Interviewer: How does a small binder hold a surface where greasy strand residues lie beside acidic side chains and exposed backbone? That is the problem posed by our target, a VOC domain-containing protein from Actinomycetes.

The target sequence is: MCSVHVTDPASAHEFYTGKLGFETLVAMPEGMLFVVHAPGQDVGLLLEPSDPEIAEPYRAAVYERGLPAIVFGSDDLDADIARLREAGVSVVGDVMTDPSGRSVLIDDEHGNYVQLHESVS

The starting minibinder, of 71 residues, is: SLKWHIPKTFQPAPDHTVPQNLAYAQRLLRSFRRALREEEAKGDGDQDMIRALKRFIREIEASIRQLRALQ

A model of the two together, with the target as the first chain:
């Protein structure tokens, strides 16, 4: 199980399922416990609240530096960008190309940049 | 074509200590255990969610064992 710190787990759950296309594994709103996964994968992504003493300063520092909090793979980056733009997701900057493939940042609207990466194949 | 991969979290955390990570993992374990108890108490609880909660609890327990070994 992986995690990302978000400013509001319930609203982030709606964003990650409704716009990014993740599916719900655990949704317990009373405890602010939300875990999602990519369709057909077993690895869970925990959408966790930012603890004010440790997690929130860390999340904010990463975001303020323009660094991604997490990287997701894409099988077709151009198709994913088009779908995300149509859904109203903020695609940040240009697609970058390097020896590993192509990548772009999106804003998850919950305090993080997310990198989408299409590997060379 | 639209398949998402969940990579490992991209992060160094240079100012996080082993005791701080351990305390966080223990808090997380309590939250998952509470969620499991509440779902099981329903009698007609979501069996897919119950299986996922049990799996995640085992993963958190393993992380706690690894963190304790670093102290």
């Amino acid at each position: 199980m992986c995690s990302v710190h978000v400013t509001d787990p319930a609203s982030a759950h709606e964003f990650y399922t409704g716009k990014l296309g993740f599916e719900t594994l655990v949704a317990m709103p009373e405890g602010m416990l939300f875990v999602v996964h990519a369709p057909g994968q077993d690895v869970g992504l925990l959408l966790e609240p930012s603890d004010p003493e440790i997690a929130e300063p860390y999340r904010a520092a990463v975001y303020e530096r323009g660094l991604p909090a997490i990287v997701f793979g894409s099988d077709d980056l151009d198709a994913d960008i088009a779908r995300l733009r149509e859904a109203g997701v903020s695609v940040v900057g240009d697609v970058m190309t390097d020896p590993s493939g192509r990548s772009v940042l999106i804003d998850d609207e919950h305090g993080n940049y997310v990198q989408l990466h299409e590997s060379v194949s | 074509s639209l398949k998402w991969h969940i990579p490992k979290t991209f992060q160094p955390a240079p100012d996080h200590t082993v005791p701080q990570n351990l305390a966080y993992a223990q808090r997380l374990l309590r939250s998952f255990r509470r969620a499991l108890r509440e779902e099981e108490a329903k009698g007609d609880g979501d069996q897919d969610m119950i299986r996922a909660l049990k799996r995640f609890i085992r993963e958190i327990e393993a992380s706690i064992r690894q963190l304790r070994a670093l102290q």

Designer: It meets that surface with an N-terminal loop and two helices. All the structures and binding effects here come from computation, not measurement. Each variant is built on the best design so far and compared with it.

Interviewer: Do the substitutions Ile6Val and Leu53His together raise binding?

Designer: They don't; they lower predicted binding. The binder's loop residue Ile6 lies against target Cys2, Phe22 and Val43, while Leu53, in its second helix, touches target Val26. The variant cannot be placed reliably, so its contacts explain nothing and neither substitution can be singled out.

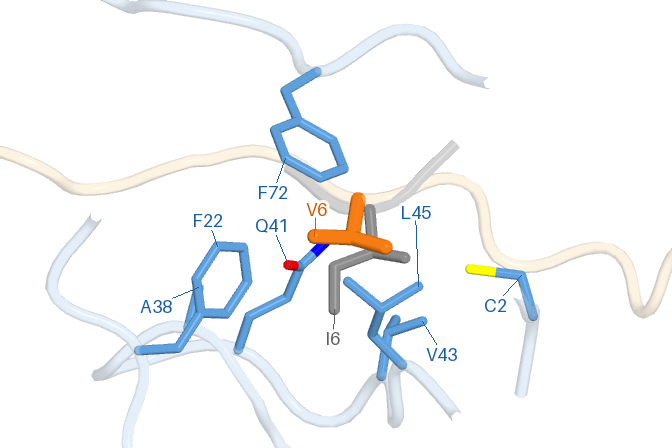
Ile6Val near target Cys2, Phe22 and Val43, with the old side chain gray, the new one orange and target residues blue. The close-ups each come from a single predicted structure, whose polar contacts are dashed; some don't hold up in repeat predictions, and the text doesn't count them.

Interviewer: My colleague thinks Ile6Gly binds more poorly than the starting design. Is that true?

Designer: No, it is predicted to bind more strongly, and it is carried forward. Glycine gives up the isoleucine's contacts, but the backbone of binder Ser1 gains a hydrogen bond to target Asp80. Perhaps a more flexible loop lets neighboring residues settle better.

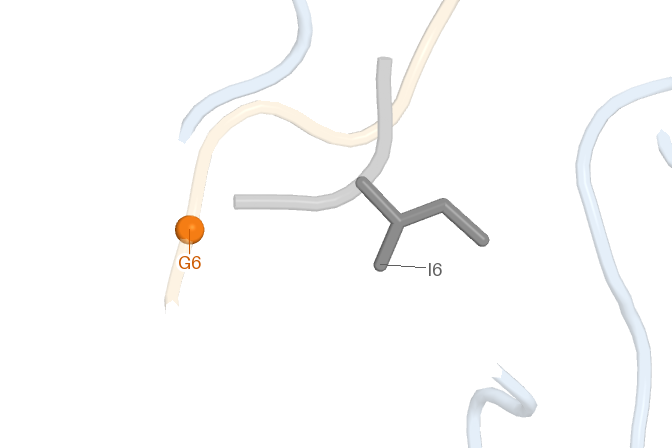
Ile6Gly, with the old binder laid onto the new pose and no target residue near enough to draw.

Interviewer: What is the expected outcome of Trp4Ala?

Designer: Probably diminished binding. This loop tryptophan rests against target Cys2, Val43, Leu45, Ile70 and Phe72. Alanine keeps the backbone hydrogen bond to target Gln41 but reaches only Phe72, suggesting that the large ring is needed to cover the patch. Binder Phe10 also loses a backbone hydrogen bond with target Met1.

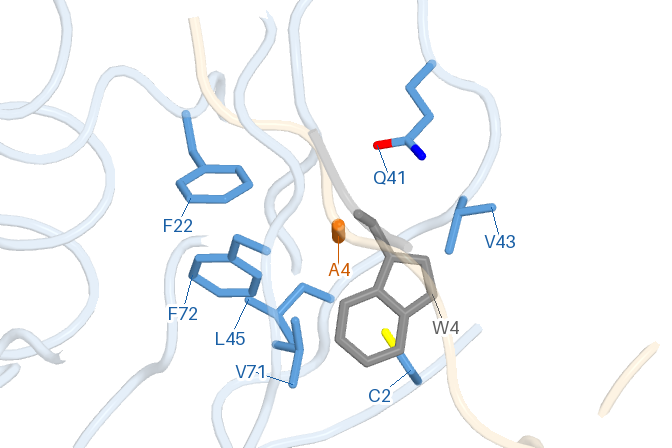
Trp4Ala among target Cys2, Gln41, Val43, Leu45 and Phe72.

Interviewer: Say whether Thr9Ile raises binding.

Designer: It doesn't; modelled binding falls. The loop threonine only grazes target Met1 and Cys2, and isoleucine finds no lasting partner, although binder Lys3 gains contact with target Asp75. The contacts don't clearly explain the loss.

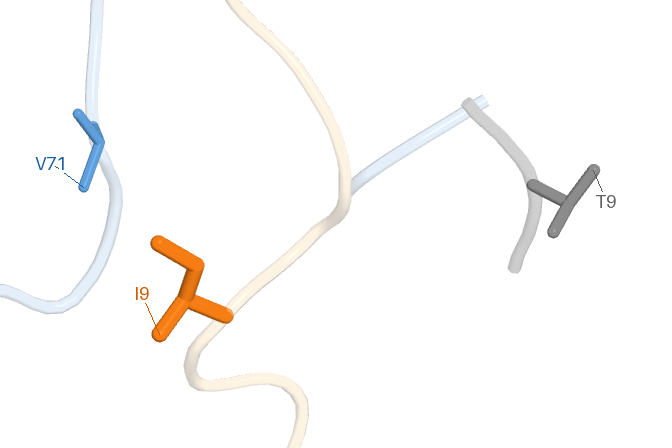
Thr9Ile and target Val71, with the old binder laid onto the new pose.

Interviewer: Is Leu53Ile a poorer binder, as my colleague thinks?

Designer: No, predicted binding is comparable, and leucine stays. Both side chains touch target Val26 from the second helix, so similar size and greasiness seem to suffice.

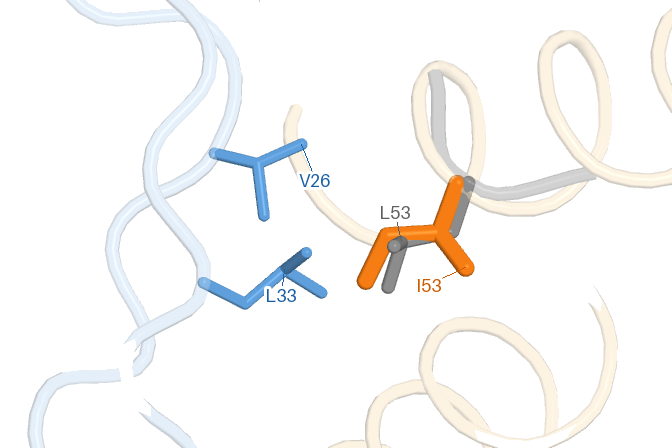
Leu53Ile beside target Val26 and Leu33.

Interviewer: What should we expect from Asp15Gly with His16Met?

Designer: Probably improved binding, and both join the best design so far. In the binder's loop, position 15 loses its contact with target Tyr58, while methionine takes over histidine's contact with target Ile54. Methionine may suit that nonpolar neighbor better, or glycine may relax the loop; their contributions can't be separated.

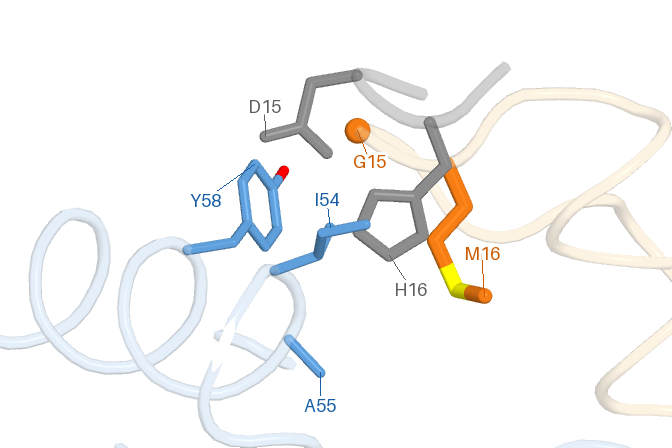
Asp15Gly and His16Met near target Ile54, Ala55 and Tyr58.

Interviewer: Do Leu2Met and Lys8Thr raise binding?

Designer: They don't; the pair is predicted to lower it. Binder Leu2 touches target Leu20, Phe72, Asp80 and Leu116, and methionine trades Asp80 for Phe22. Further along the loop, threonine keeps lysine's contact with target Val43 and adds a backbone hydrogen bond with target Met1. Those changes leave the decline unexplained.

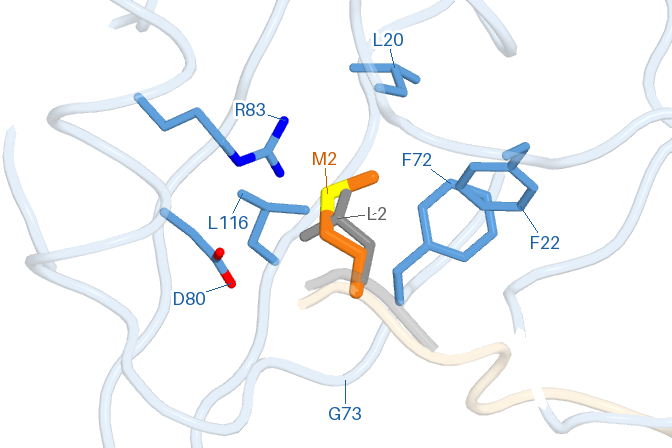
Leu2Met among target Leu20, Phe22, Phe72, Asp80 and Leu116.

Interviewer: My colleague suspects Ala52Ile weakens binding. What is your opinion?

Designer: Your colleague is right, and the predicted loss is large. This second-helix alanine just brushes target Leu25 and Val26. Isoleucine presses against Leu25, but binder Phe56 loses contact with target Val26. The added bulk may keep the helix from seating closely.

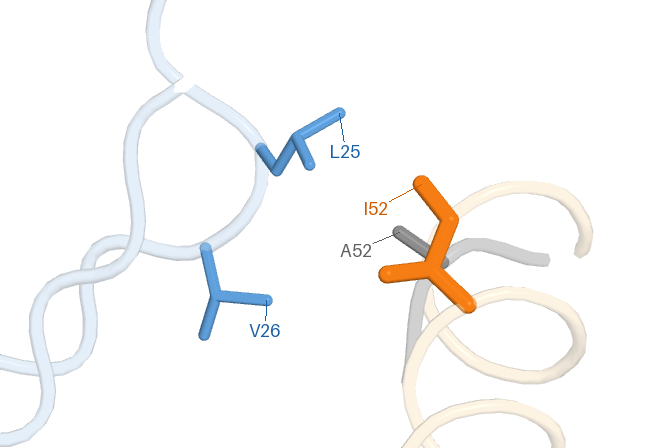
Ala52Ile beside target Leu25 and Val26.

Interviewer: What is the expected outcome of Ala35Val?

Designer: Probably weaker binding. From the first helix, alanine touches target Met28, and valine reaches target Leu33 as well. Binder Glu38 also no longer sits near the like charge of target Glu30. Both changes look helpful, so the contacts don't account for the result.

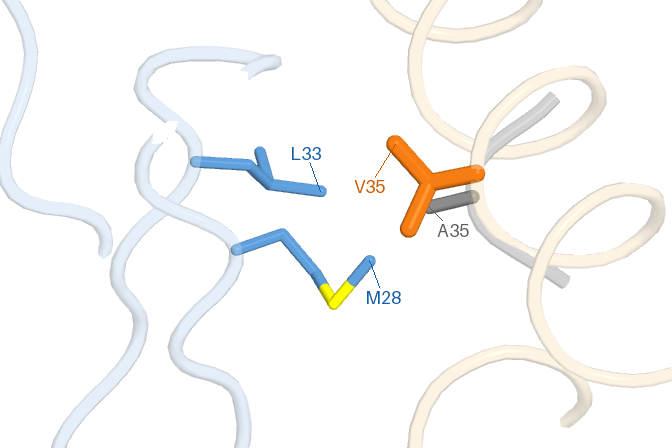
Ala35Val beside target Met28 and Leu33.

Interviewer: Say whether Leu53Phe raises binding.

Designer: It doesn't; computed binding drops sharply. The ring keeps leucine's contact with target Val26 and adds target Met28, but binder Met49 loses Met28 and binder Phe56 loses Val26. Since isoleucine is tolerated here, I infer that the larger ring crowds its neighbors.

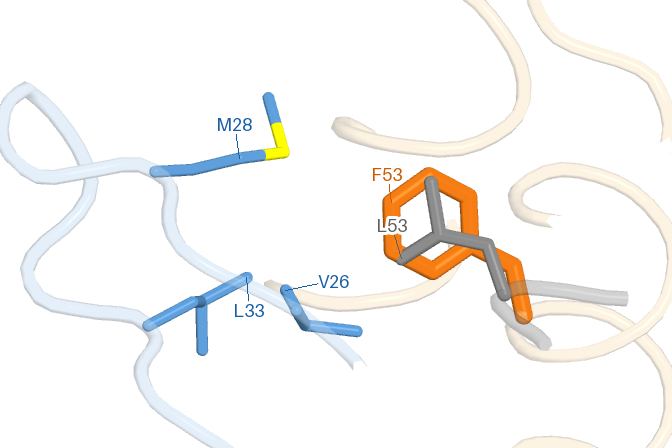
Leu53Phe near target Val26, Met28 and Leu33.

Interviewer: Does Arg55Phe with Phe56Tyr bind more poorly, as my colleague believes?

Designer: Yes, far more poorly in the prediction. In the second helix, replacing Arg55 removes a hydrogen bond to the backbone of target Asp42. Tyrosine keeps Phe56's contacts with target Met1, Leu25 and Val35 but loses Val26 and Gly44. Its hydroxyl may suit that greasy patch badly, though either substitution could be responsible.

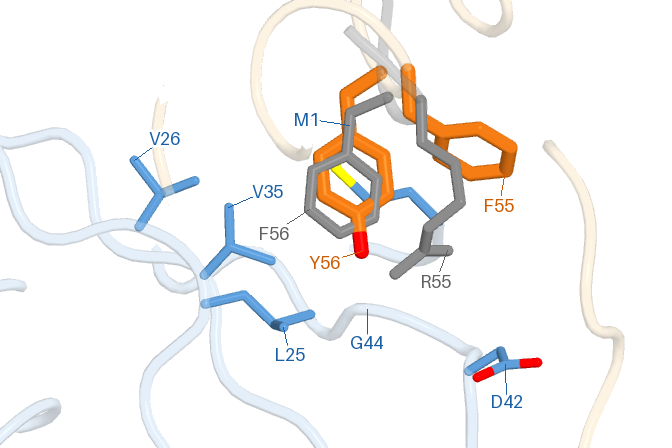
Arg55Phe and Phe56Tyr with target Met1, Leu25, Val26, Val35, Asp42 and Gly44.

Interviewer: What do you expect of Glu59Lys?

Designer: Probably much weaker binding. This second-helix glutamate hydrogen-bonds to the backbone of target Met1, whereas lysine makes no stable contact. Lysine's side chain cannot accept such a bond, and its positive charge may be unwelcome near the target's amino terminus.

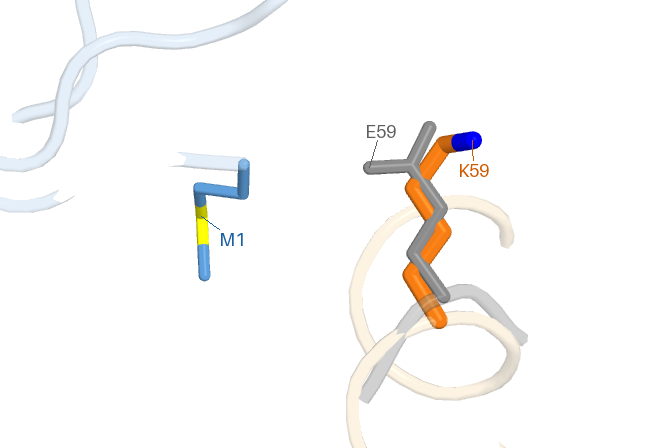
Glu59Lys beside target Met1.

Interviewer: Does Trp4Ser raise binding?

Designer: It doesn't; it is predicted to lower it. Serine only skims the surface, giving up tryptophan's packing against target Cys2, Val43, Ile70 and Phe72. The loop forms other contacts, including a salt bridge from binder Lys8 to target Asp42, but as with alanine, the missing ring appears costly.

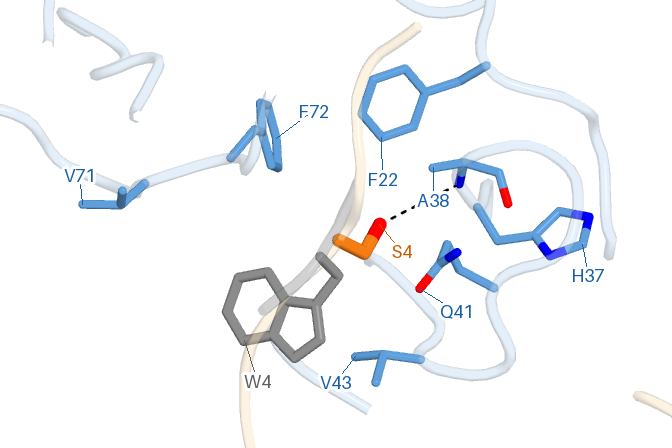
Trp4Ser near target Ala38, Gln41, Val43 and Phe72.

Interviewer: My colleague expects poorer binding from Leu2His with Pro14Val. Do you agree?

Designer: Yes, modelled binding is far poorer. Valine touches target Tyr58 as proline does. Histidine hydrogen-bonds to target Asp80, Arg83 and the Leu20 backbone, but abandons target Phe72 and Leu116. The binder shifts, and its Ser1 and Lys3 lose backbone hydrogen bonds. New polar bonds may not repay the lost packing, although histidine's effect isn't isolated.

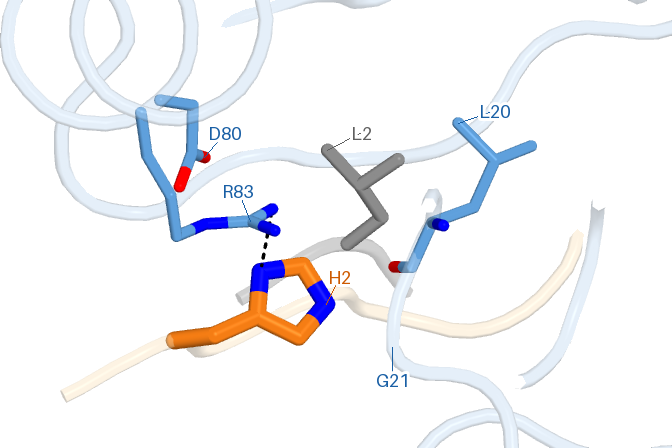
Leu2His near target Leu20, Gly21, Asp80 and Arg83, with the old binder laid onto the new pose.

Interviewer: What is the expected outcome of Tyr24Arg?

Designer: Probably greatly improved binding, making this the best design so far. The first-helix tyrosine lies against target Glu48 and hydrogen-bonds to it. Arginine keeps that packing, forms a salt bridge with Glu48 and hydrogen-bonds to target Ser3. Its long, positively charged side chain seems well matched to both. Elsewhere, binder Phe10 gains contact with target Met1, and binder Met16 with target Ala55.

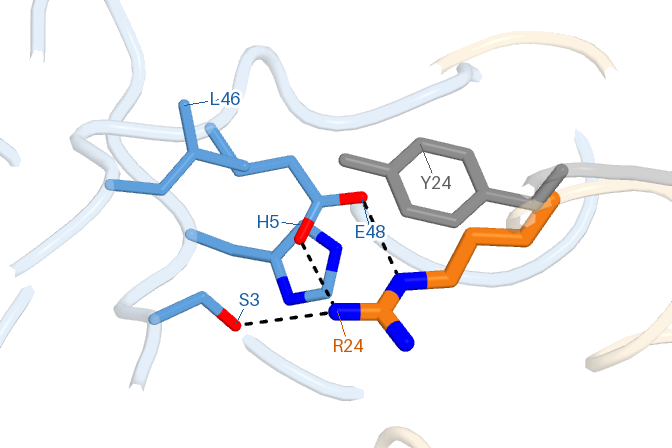
Tyr24Arg among target Ser3, His5, Leu46 and Glu48.

Interviewer: Say whether Gln20Arg raises binding.

Designer: It doesn't; predicted binding declines. Arginine keeps this first-helix position's contact with target Ile54 and adds a salt bridge to target Glu53, while binder Met16 trades target Ala55 for Asp51. That rearrangement may cost more than the bridge provides.

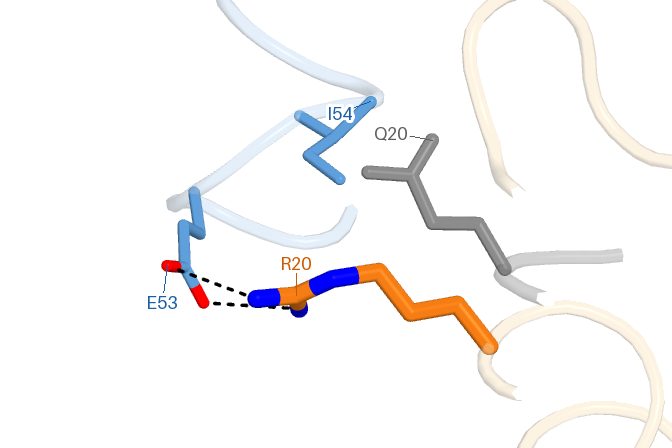
Gln20Arg beside target Glu53 and Ile54.

Interviewer: Is my colleague right that Gly15Pro binds more poorly?

Designer: Yes, by a wide predicted margin. Glycine only lightly meets target Ile54 and Tyr58. Proline rests against Tyr58, but the binder shifts: its Lys8 and Phe10 lose their contacts with target Met1, and its Met16 leaves target Ala55. Proline's rigid backbone may force an unsuitable loop shape.

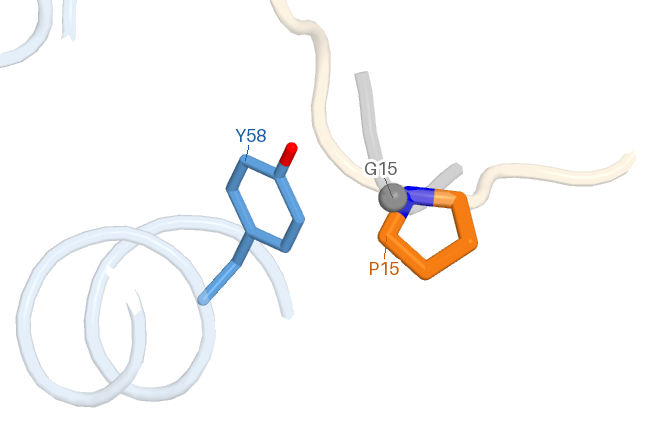
Gly15Pro beside target Tyr58.

Interviewer: Which design comes out best overall?

Designer: The one carrying Ile6Gly, Asp15Gly, His16Met and Tyr24Arg. It is predicted to bind far better than the start, with a confidently modelled interface.

Its sequence is: SLKWHGPKTFQPAPGMTVPQNLARAQRLLRSFRRALREEEAKGDGDQDMIRALKRFIREIEASIRQLRALQ

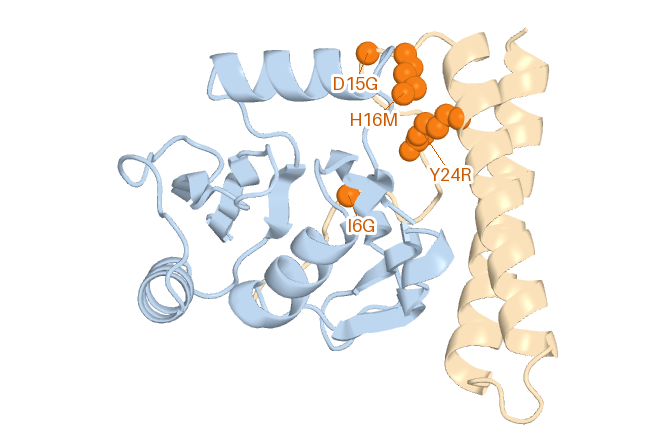
The whole final complex, with the target pale blue, the binder pale orange and side chains that differ from the start as orange spheres.

Interviewer: So what does this target want from a binder?

Designer: In the binder's loop, the predictions favor a large aromatic Trp4 and a nonpolar Leu2 around target Phe72, with glycine at 6. They also favor Gly15 with Met16 near target Ile54, though that gain, like the evidence for Leu2, comes from paired substitutions.

On the helices, they favor a positive Arg24 facing target Glu48 and Ser3, and an acidic Glu59 at the backbone of target Met1. The best design also keeps Arg55 bonded to the backbone of target Asp42, and covers the greasy strands with its Leu28, Phe32, Met49 and Phe56, plus leucine at 53, where isoleucine does about as well.

They disfavor shrinking binder Trp4, adding bulk at 35, 52 or 53, and placing isoleucine at 9, proline at 15, arginine at 20 or lysine at 59. An extra contact often fails to improve predicted binding here when neighboring residues lose theirs.